# Mutating a nanobody against a ribonuclease J C-terminal domain-containing protein

The target is a ribonuclease J C-terminal domain-containing protein from the Parcubacteria group.

Target sequence: MVDGLGIGDVGEVVLRDRHMLARDGMFVIVVVIDRKTGQVKGSPDIISRGFVYLRESKELLRDTRRKVIEIVNRAASSGGTVNWSYIKDEIRNKIGQFLYTKTKRRPIILPVIIEV

Starting nanobody, numbered sequentially along the chain: QVQLVESGGGLVQAGGSLRLSCAASGFTLDLYIMHWYRQAPGKEREWVAAIIMHINRKHYADSVKGRFTISRDNAKNTVYLQMNSLKPEDTAVYYCNVQLFEGSTGAKNYWGQGTQVTVSA

Predicted structure:
């Protein structure tokens, strides 16, 4: 096991991170954004790996896409230069909490922004 | 070791067509995103197209939509960019990029060396 360092108990965090990949998996969320408007183009693509699925996974993905769109578009409405690092953090935090509330799982959230 | 090798560039007259290839090797993951970028002299690198391999989802820049088509040959682990109705503004070095999602740390990006496309008026 790689002795990776995390927040809090080092051994516990390393095991939790690796355990989350084996147990809770990850969500790759691809968002295409119009450079001129900062608005989401189309629908975000969501790819899950190792996430414990449920029969309701299509509805969960639909709701997740909707929330991602809301996060990005709200940030774009503030005007000025868009901070993509901030938006990625917002996606991680809010989508992470949403998925936990619905599923009791904590997958790793990997946002990807394609600015067109 | 991840390697991307672009080919198919060249000199073509406006209105013509070219097909670029990106041969990928050195990874076994089935979840990755392949991109085409281009860079004209004196300009910043510009995103052109992407294909999300797991779900076969394709995206294009507005400047090329309707003229360019990204595709994949699953058997050859090769991604193509079919470029039709070429314009002098399409002149650039075209780069292939792959985003691999390895482990828990996020995406790693790998780049090819590029292939020159020159469109004469």
């Amino acid at each position: 096991m790689v002795d990776g360092l995390g927040i809090g108990d080092v051994g516990e965090v390393v095991l939790r991170d690796r355990h989350m990949l084996a147990r809770d998996g990850m969500f790759v969320i691809v968002v295409v954004i119009d450079r001129k408007t900062g608005q989401v183009k189309g629908s975000p693509d969501i790819i899950s790996r190792g996430f414990v699925y449920l029969r309701e996974s299509k509805e969960l993905l639909r709701d997740t896409r909707r929330k991602v769109i809301e996060i990005v578009n709200r940030a774009a409405s503030s005007g000025g230069t868009v901070n993509w690092s901030y938006i990625k953090d917002e996606i991680r935090n809010k989508i992470g909490q949403f998925l936990y509330t619905k599923t009791k799982r904590r997958p790793i959230i990997l946002p990807v922004i394609i600015e067109v | 070791q991840v390697q991307l090798v672009e080919s198919g560039g060249g000199l073509v007259q406006a209105g013509g067509s070219l097909r670029l290839s990106c041969a990928a090797s050195g990874f076994t993951l089935d979840l990755y995103i392949m991109h085409w970028y281009r860079q004209a002299p004196g300009k910043e690198r510009e995103w052109v197209a992407a294909i999300i391999m797991h779900i076969n989802r394709k995206h294009y820049a507005d400047s090329v939509k309707g003229r360019f088509t990204i595709s994949r040959d699953n058997a050859k682990n090769t991604v193509y960019l079919q470029m039709n109705s070429l314009k002098p503004e399409d002149t650039a070095v075209y780069y292939c990029n792959v985003q691999l999602f390895e482990g828990s740390t996020g995406a790693k990006n790998y780049w090819g060396q590029g292939t020159q496309v020159t469109v004469s008026a």

None of these binders has been made or tested, so all structures and binding effects are computed predictions.

## Trial 1: R57K

Problem: What happens when R57K exchanges one positive side chain for another in CDR2?

Solution: Predicted binding is essentially unchanged, and the starting design stays. R57 lies against target D45 and forms a salt bridge with it. Lysine keeps only the salt bridge, which suggests that the charge pairing matters more than the packing.

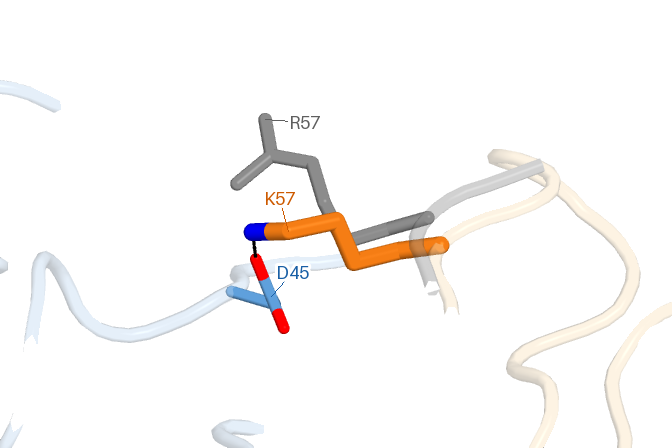
R57K beside target D45, with the old side chain gray, the new one orange and the target blue. Only one of the repeated predictions is pictured each time, with dashes for its possible hydrogen bonds; the text counts only contacts that most of the models share.

## Trial 2: Q99L

Problem: How does the design respond when Q99L makes a polar CDR3 position hydrophobic?

Solution: It becomes a poorer predicted binder, so Q99 stays. Glutamine only grazes target V112, whereas leucine rests against it. That closer hydrophobic contact does not explain the loss.

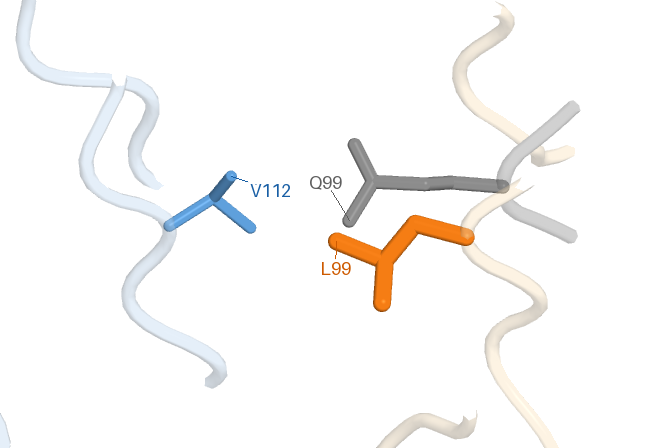
Q99L beside target V112.

## Trial 3: F101Y

Problem: F101Y adds a hydroxyl to an aromatic ring in CDR3. What follows?

Solution: A predicted loss follows, and F101 is retained. Phenylalanine sits against target V28, L110 and V112. Tyrosine loses V28, although binder L31 picks up target M26. The polar hydroxyl probably suits this hydrophobic patch poorly.

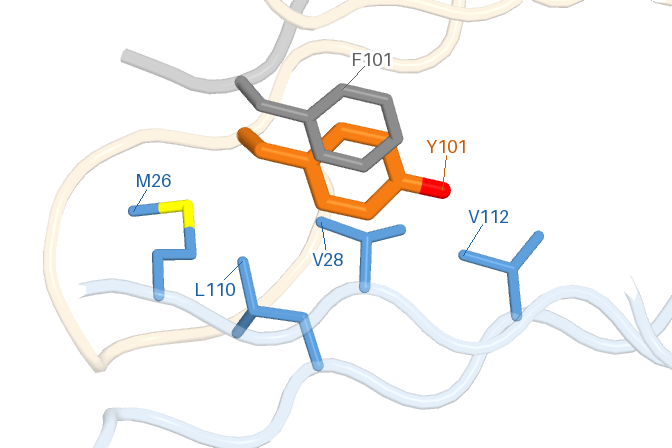
F101Y with target M26, V28, L110 and V112.

## Trial 4: F101S

Problem: What about a small polar side chain at the same position, F101S?

Solution: The predicted effect is negative, and F101 stays. Serine makes no lasting contact with the target, and the nanobody adopts a different pose. Together with the tyrosine result, this suggests that target V28, L110 and V112 favor a large, nonpolar partner.

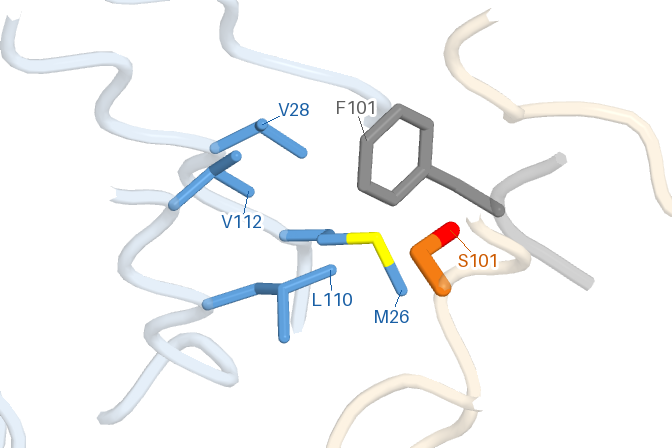
F101S with target M26, V28, L110 and V112.

## Trial 5: E102D

Problem: E102D shortens an acidic CDR3 side chain by one carbon. How does it fare?

Solution: It gives a better predicted binder, which becomes the best design so far. Neither side chain holds a contact with the target. The pose shifts and binder H59 loses its hydrogen bond to target D45, so the contacts leave the gain unexplained.

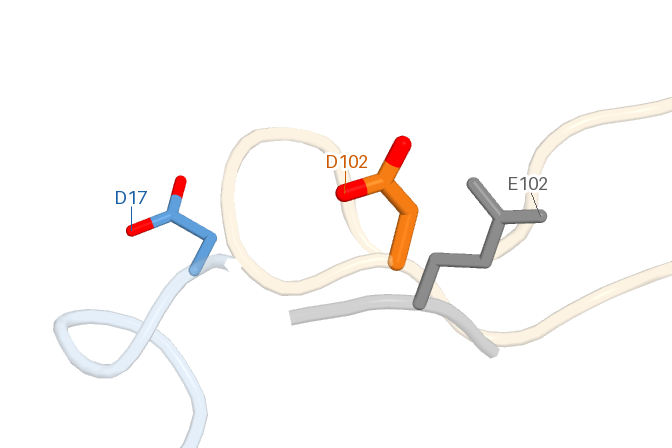
E102D with target D17, the old binder laid onto the new pose.

## Trial 6: R57M

Problem: What does R57M do by placing a long, uncharged side chain in CDR2?

Solution: It brings a predicted loss and is dropped. Methionine still lies against target D45 but cannot form arginine's salt bridge. The pose shifts and binder H59 regains its hydrogen bond to D45, apparently too little to replace the charge pair.

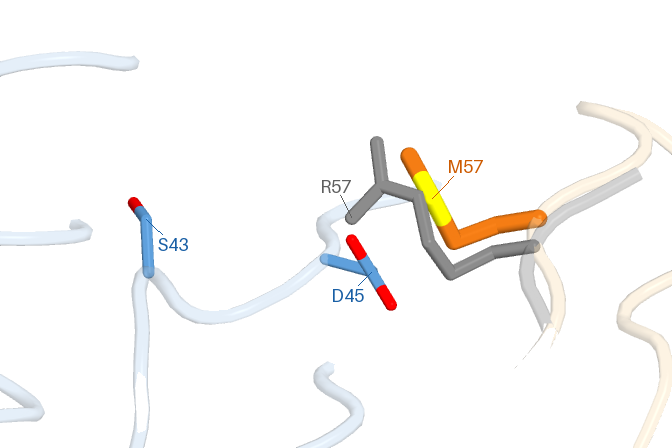
R57M with target S43 and D45.

## Trial 7: G26P+L31R+G106R

Problem: G26P+L31R+G106R puts proline and arginine in CDR1 and another arginine in CDR3. What is the combined effect?

Solution: The result is a poorer predicted binder, and none of the three is kept. L31 contacts target V28, I47 and R49. Arginine gives up the first two and hydrogen-bonds to the target S48 backbone, but brings its positive charge close to R49.

Binder position 26 has no stable contact either way, and position 106 loses a glancing touch on target L110. In the shifted pose, binder I52 meets target I47 and binder H59 hydrogen-bonds to target D45. Repulsion and lost hydrophobic contact at position 31 are plausible causes, though no mutation is isolated.

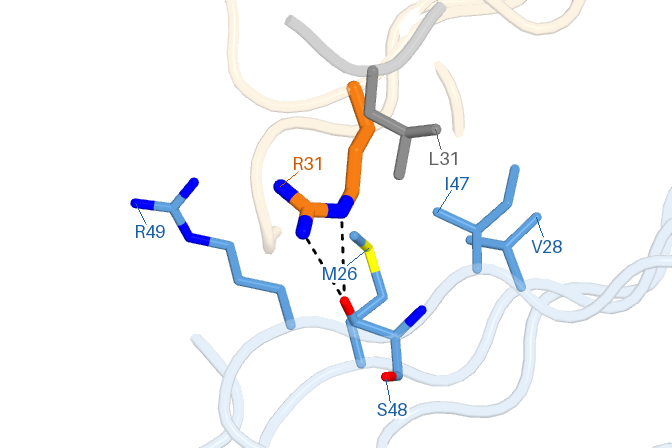
L31R with target M26, V28, I47, S48 and R49.

## Trial 8: R57I

Problem: How does a branched hydrophobic side chain, R57I, perform in CDR2?

Solution: The predicted effect is negative, so R57 remains. Isoleucine touches target D45 without a salt bridge. As the pose shifts, binder I52 reaches target I47 and binder H59 hydrogen-bonds to D45. With lysine tolerated and both neutral replacements poorer, positive charge appears to be what counts here.

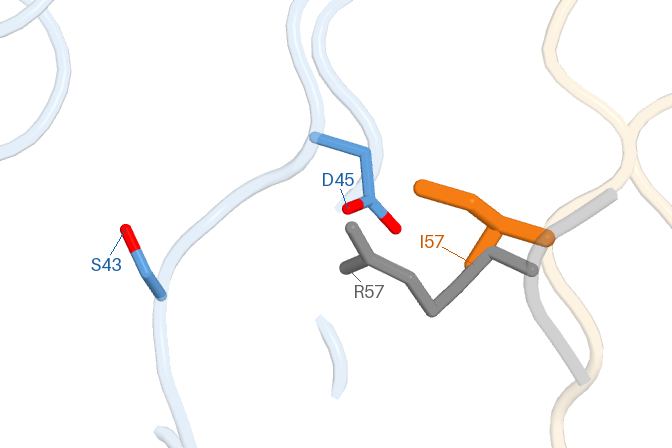
R57I with target S43 and D45.

## Trial 9: G103Y

Problem: G103Y replaces a CDR3 glycine with a large aromatic residue. What changes?

Solution: Predicted binding stays about level, and the mutation is not carried forward. Glycine has no persistent contact, while tyrosine lies against target G25 and M26 in a shifted pose. Added contact alone does not guarantee a gain.

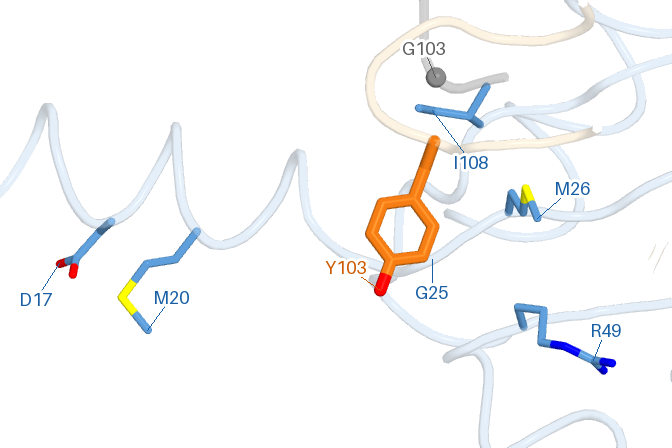
G103Y with target residues including G25 and M26.

## Trial 10: D102G

Problem: What happens when D102G removes the aspartate side chain from CDR3?

Solution: There is a predicted loss, and D102 stays. Aspartate has no stable target contact, whereas glycine brushes target D17 and M20 as the pose moves. These contacts do not account for the result. Aspartate may support the loop's shape better than either flexible glycine or longer glutamate.

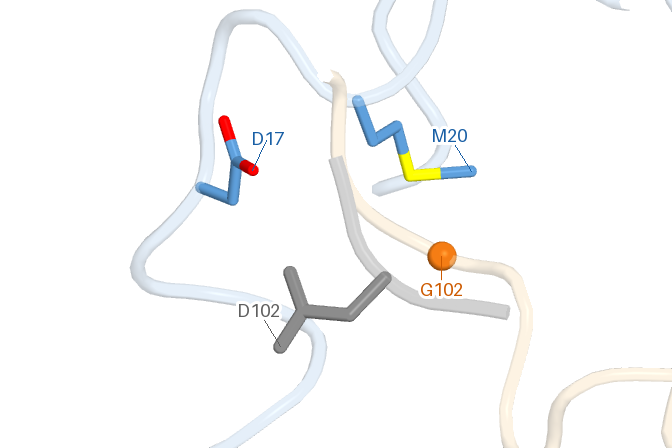
D102G with target D17 and M20.

## Trial 11: Q99E+G103M+S104F

Problem: Q99E+G103M+S104F gives CDR3 an acid and two hydrophobic side chains. Which way does the prediction go?

Solution: The predicted effect is positive, and all three join E102D in the best design so far. Positions 103 and 104 have no lasting contacts beforehand. Now M103 rests on target G25 and M26 and makes a backbone hydrogen bond to target R23, while F104 leans on R23.

E99 grazes target V112 much as glutamine does, and the pose shifts, separating binder H35 from target I114. The wider CDR3 footprint may explain the gain, but no single mutation can take the credit.

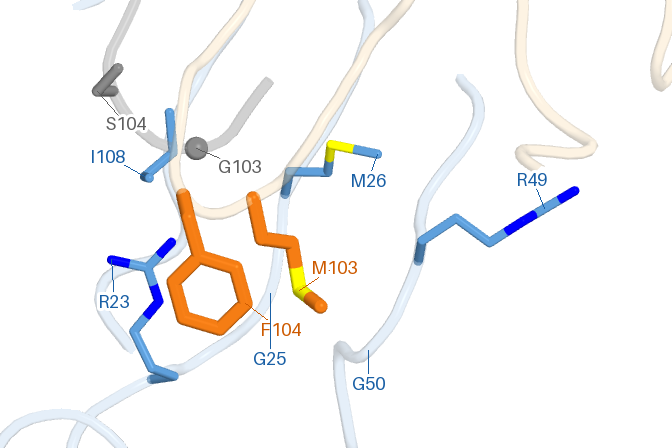
G103M+S104F with target residues including R23, G25 and M26, the old binder laid onto the new pose.

## Trial 12: E99W

Problem: What does a tryptophan near the start of CDR3, E99W, bring?

Solution: It brings a large predicted loss, so E99 is retained. Glutamate lightly touches target V112, whereas tryptophan contacts target L5 and I7. In the shifted pose, binder H35 regains target I114, binder M103 trades target G25 for R49, and binder H54 loses a hydrogen bond to R49.

The bulky ring may disturb the surrounding fit. Since leucine also loses here, the position seems to prefer a polar side chain.

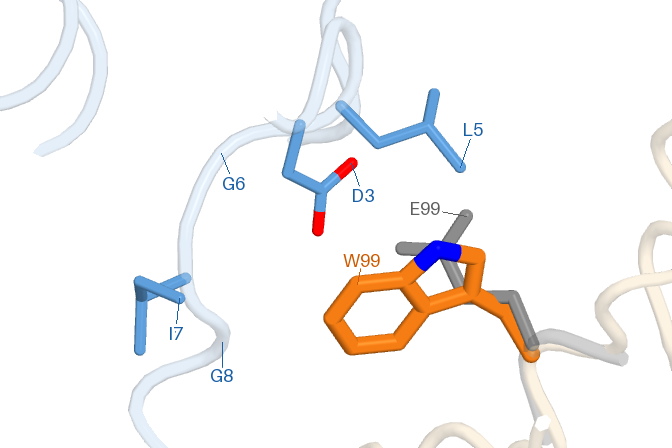
E99W with target residues including L5 and I7, the old binder laid onto the new pose.

## Trial 13: H54E

Problem: H54E introduces a negative charge into CDR2. How does the design respond?

Solution: It shows a predicted gain and becomes the best design so far. Histidine contacts target I47 and R49, hydrogen-bonding to the latter. Glutamate keeps I47 and forms a salt bridge with R49, so complementary charge is a likely reason. A salt bridge also appears between binder D62 and target K41.

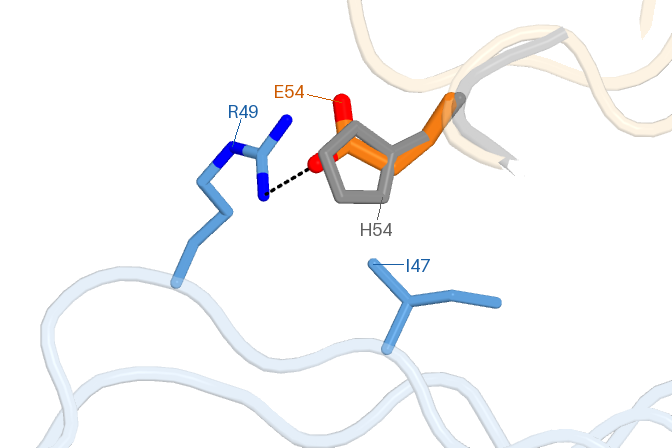
H54E with target I47 and R49.

## Trial 14: L31V

Problem: What is the effect of L31V, a smaller hydrophobic side chain in CDR1?

Solution: The predicted effect is neutral, and L31 stays. Valine preserves the contacts with target V28, I47 and R49 and adds M26, while binder I55 loses target I47. Either aliphatic side chain seems to suit this largely nonpolar surface.

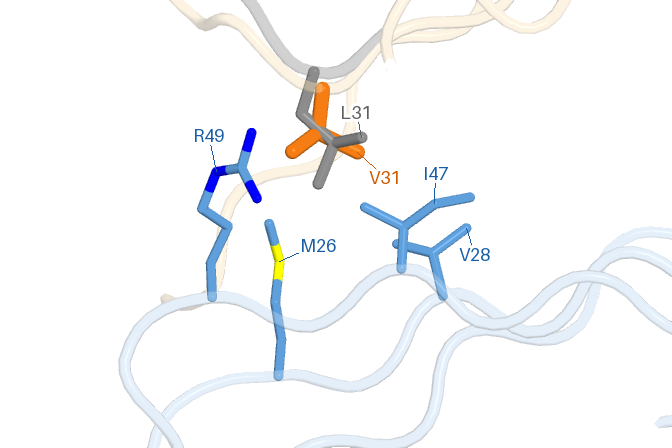
L31V with target M26, V28, I47 and R49.

## Trial 15: N56D

Problem: N56D turns a CDR2 amide into an acid. What does the extra charge do?

Solution: It makes little predicted difference, so N56 remains. Neither residue engages the target steadily, leaving the new charge without a partner there. The salt bridge between binder D62 and target K41 disappears, which hints that this pair contributes little.

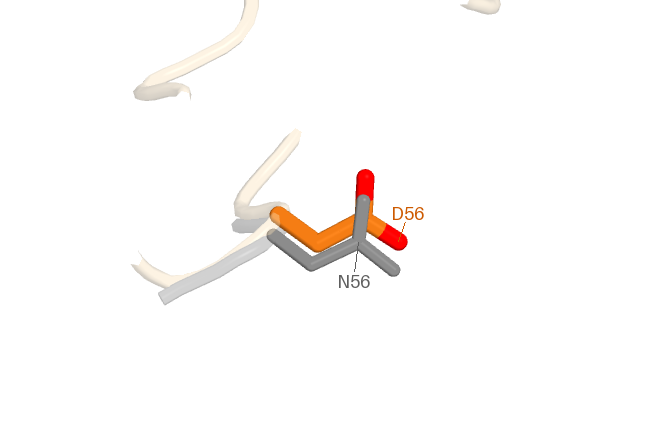
N56D, with no target residue near enough to be drawn.

## Trial 16: I52V+I55R+G106Q

Problem: I52V+I55R+G106Q replaces two CDR2 isoleucines and a CDR3 glycine. How does the combination fare?

Solution: It is a far poorer predicted binder and is set aside. I52 sits against target V30 and D45, while the shorter valine only skims these and I47. I55 contacts target D45 and I47, but arginine loses both and lies near the positive target R65. Q106 turns a faint touch on target L110 into a firmer one.

Looser CDR2 packing and charge repulsion probably contribute, although the three effects cannot be separated.

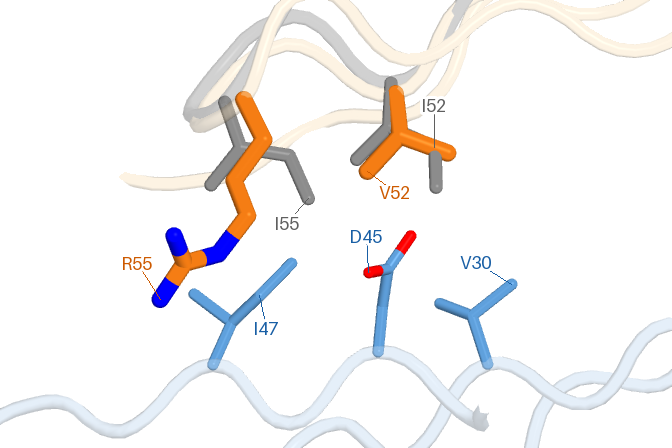
I52V+I55R with target V30, D45 and I47.

## The final design

The best design overall carries H54E+Q99E+E102D+G103M+S104F. It is a far better predicted binder than the starting nanobody, and its interface is modelled with confidence.

Final sequence: QVQLVESGGGLVQAGGSLRLSCAASGFTLDLYIMHWYRQAPGKEREWVAAIIMEINRKHYADSVKGRFTISRDNAKNTVYLQMNSLKPEDTAVYYCNVELFDMFTGAKNYWGQGTQVTVSA

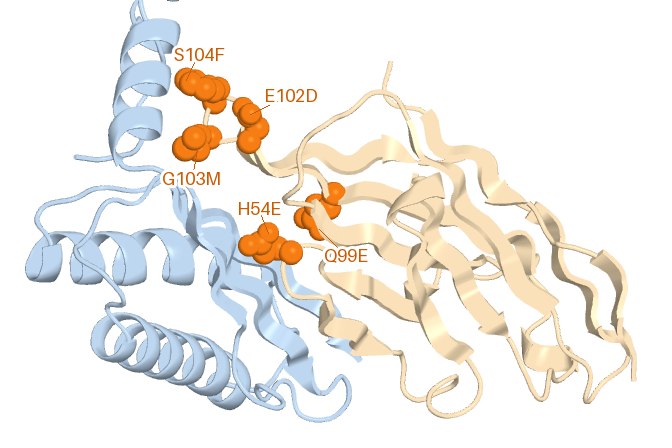
The whole final complex, with the target pale blue, the binder pale orange and the side chains that differ from the start as orange spheres.

## What does this target want from a binder?

The predictions favor nonpolar side chains over the target's hydrophobic strands. Binder F101 covers target M26, V28, L110 and V112, and does better than tyrosine or serine. Leucine or valine at binder position 31 suits target V28 and I47. Binder I52 and I55 together cover target V30, D45 and I47, while framework W47, never varied, meets target I114 and V116.

They also favor matched charges. Target D45 calls for arginine or lysine at binder position 57, and target R49 pairs with binder E54 and D30.

In CDR3, the predictions favor D102, despite its lack of a stable contact, and E99, M103 and F104 as a group. In the final model, E99 meets target V112 and M103 covers target G25 and M26. F104 rests on target A22, with a backbone hydrogen bond to target R18.

The predictions disfavor neutral hydrophobic residues at binder position 57, leucine or tryptophan at 99, polar residues at 101 and glycine at 102. Arginine at 31 or 55, close to the target's own arginines, also looks unfavorable, though that evidence comes only from combined mutations.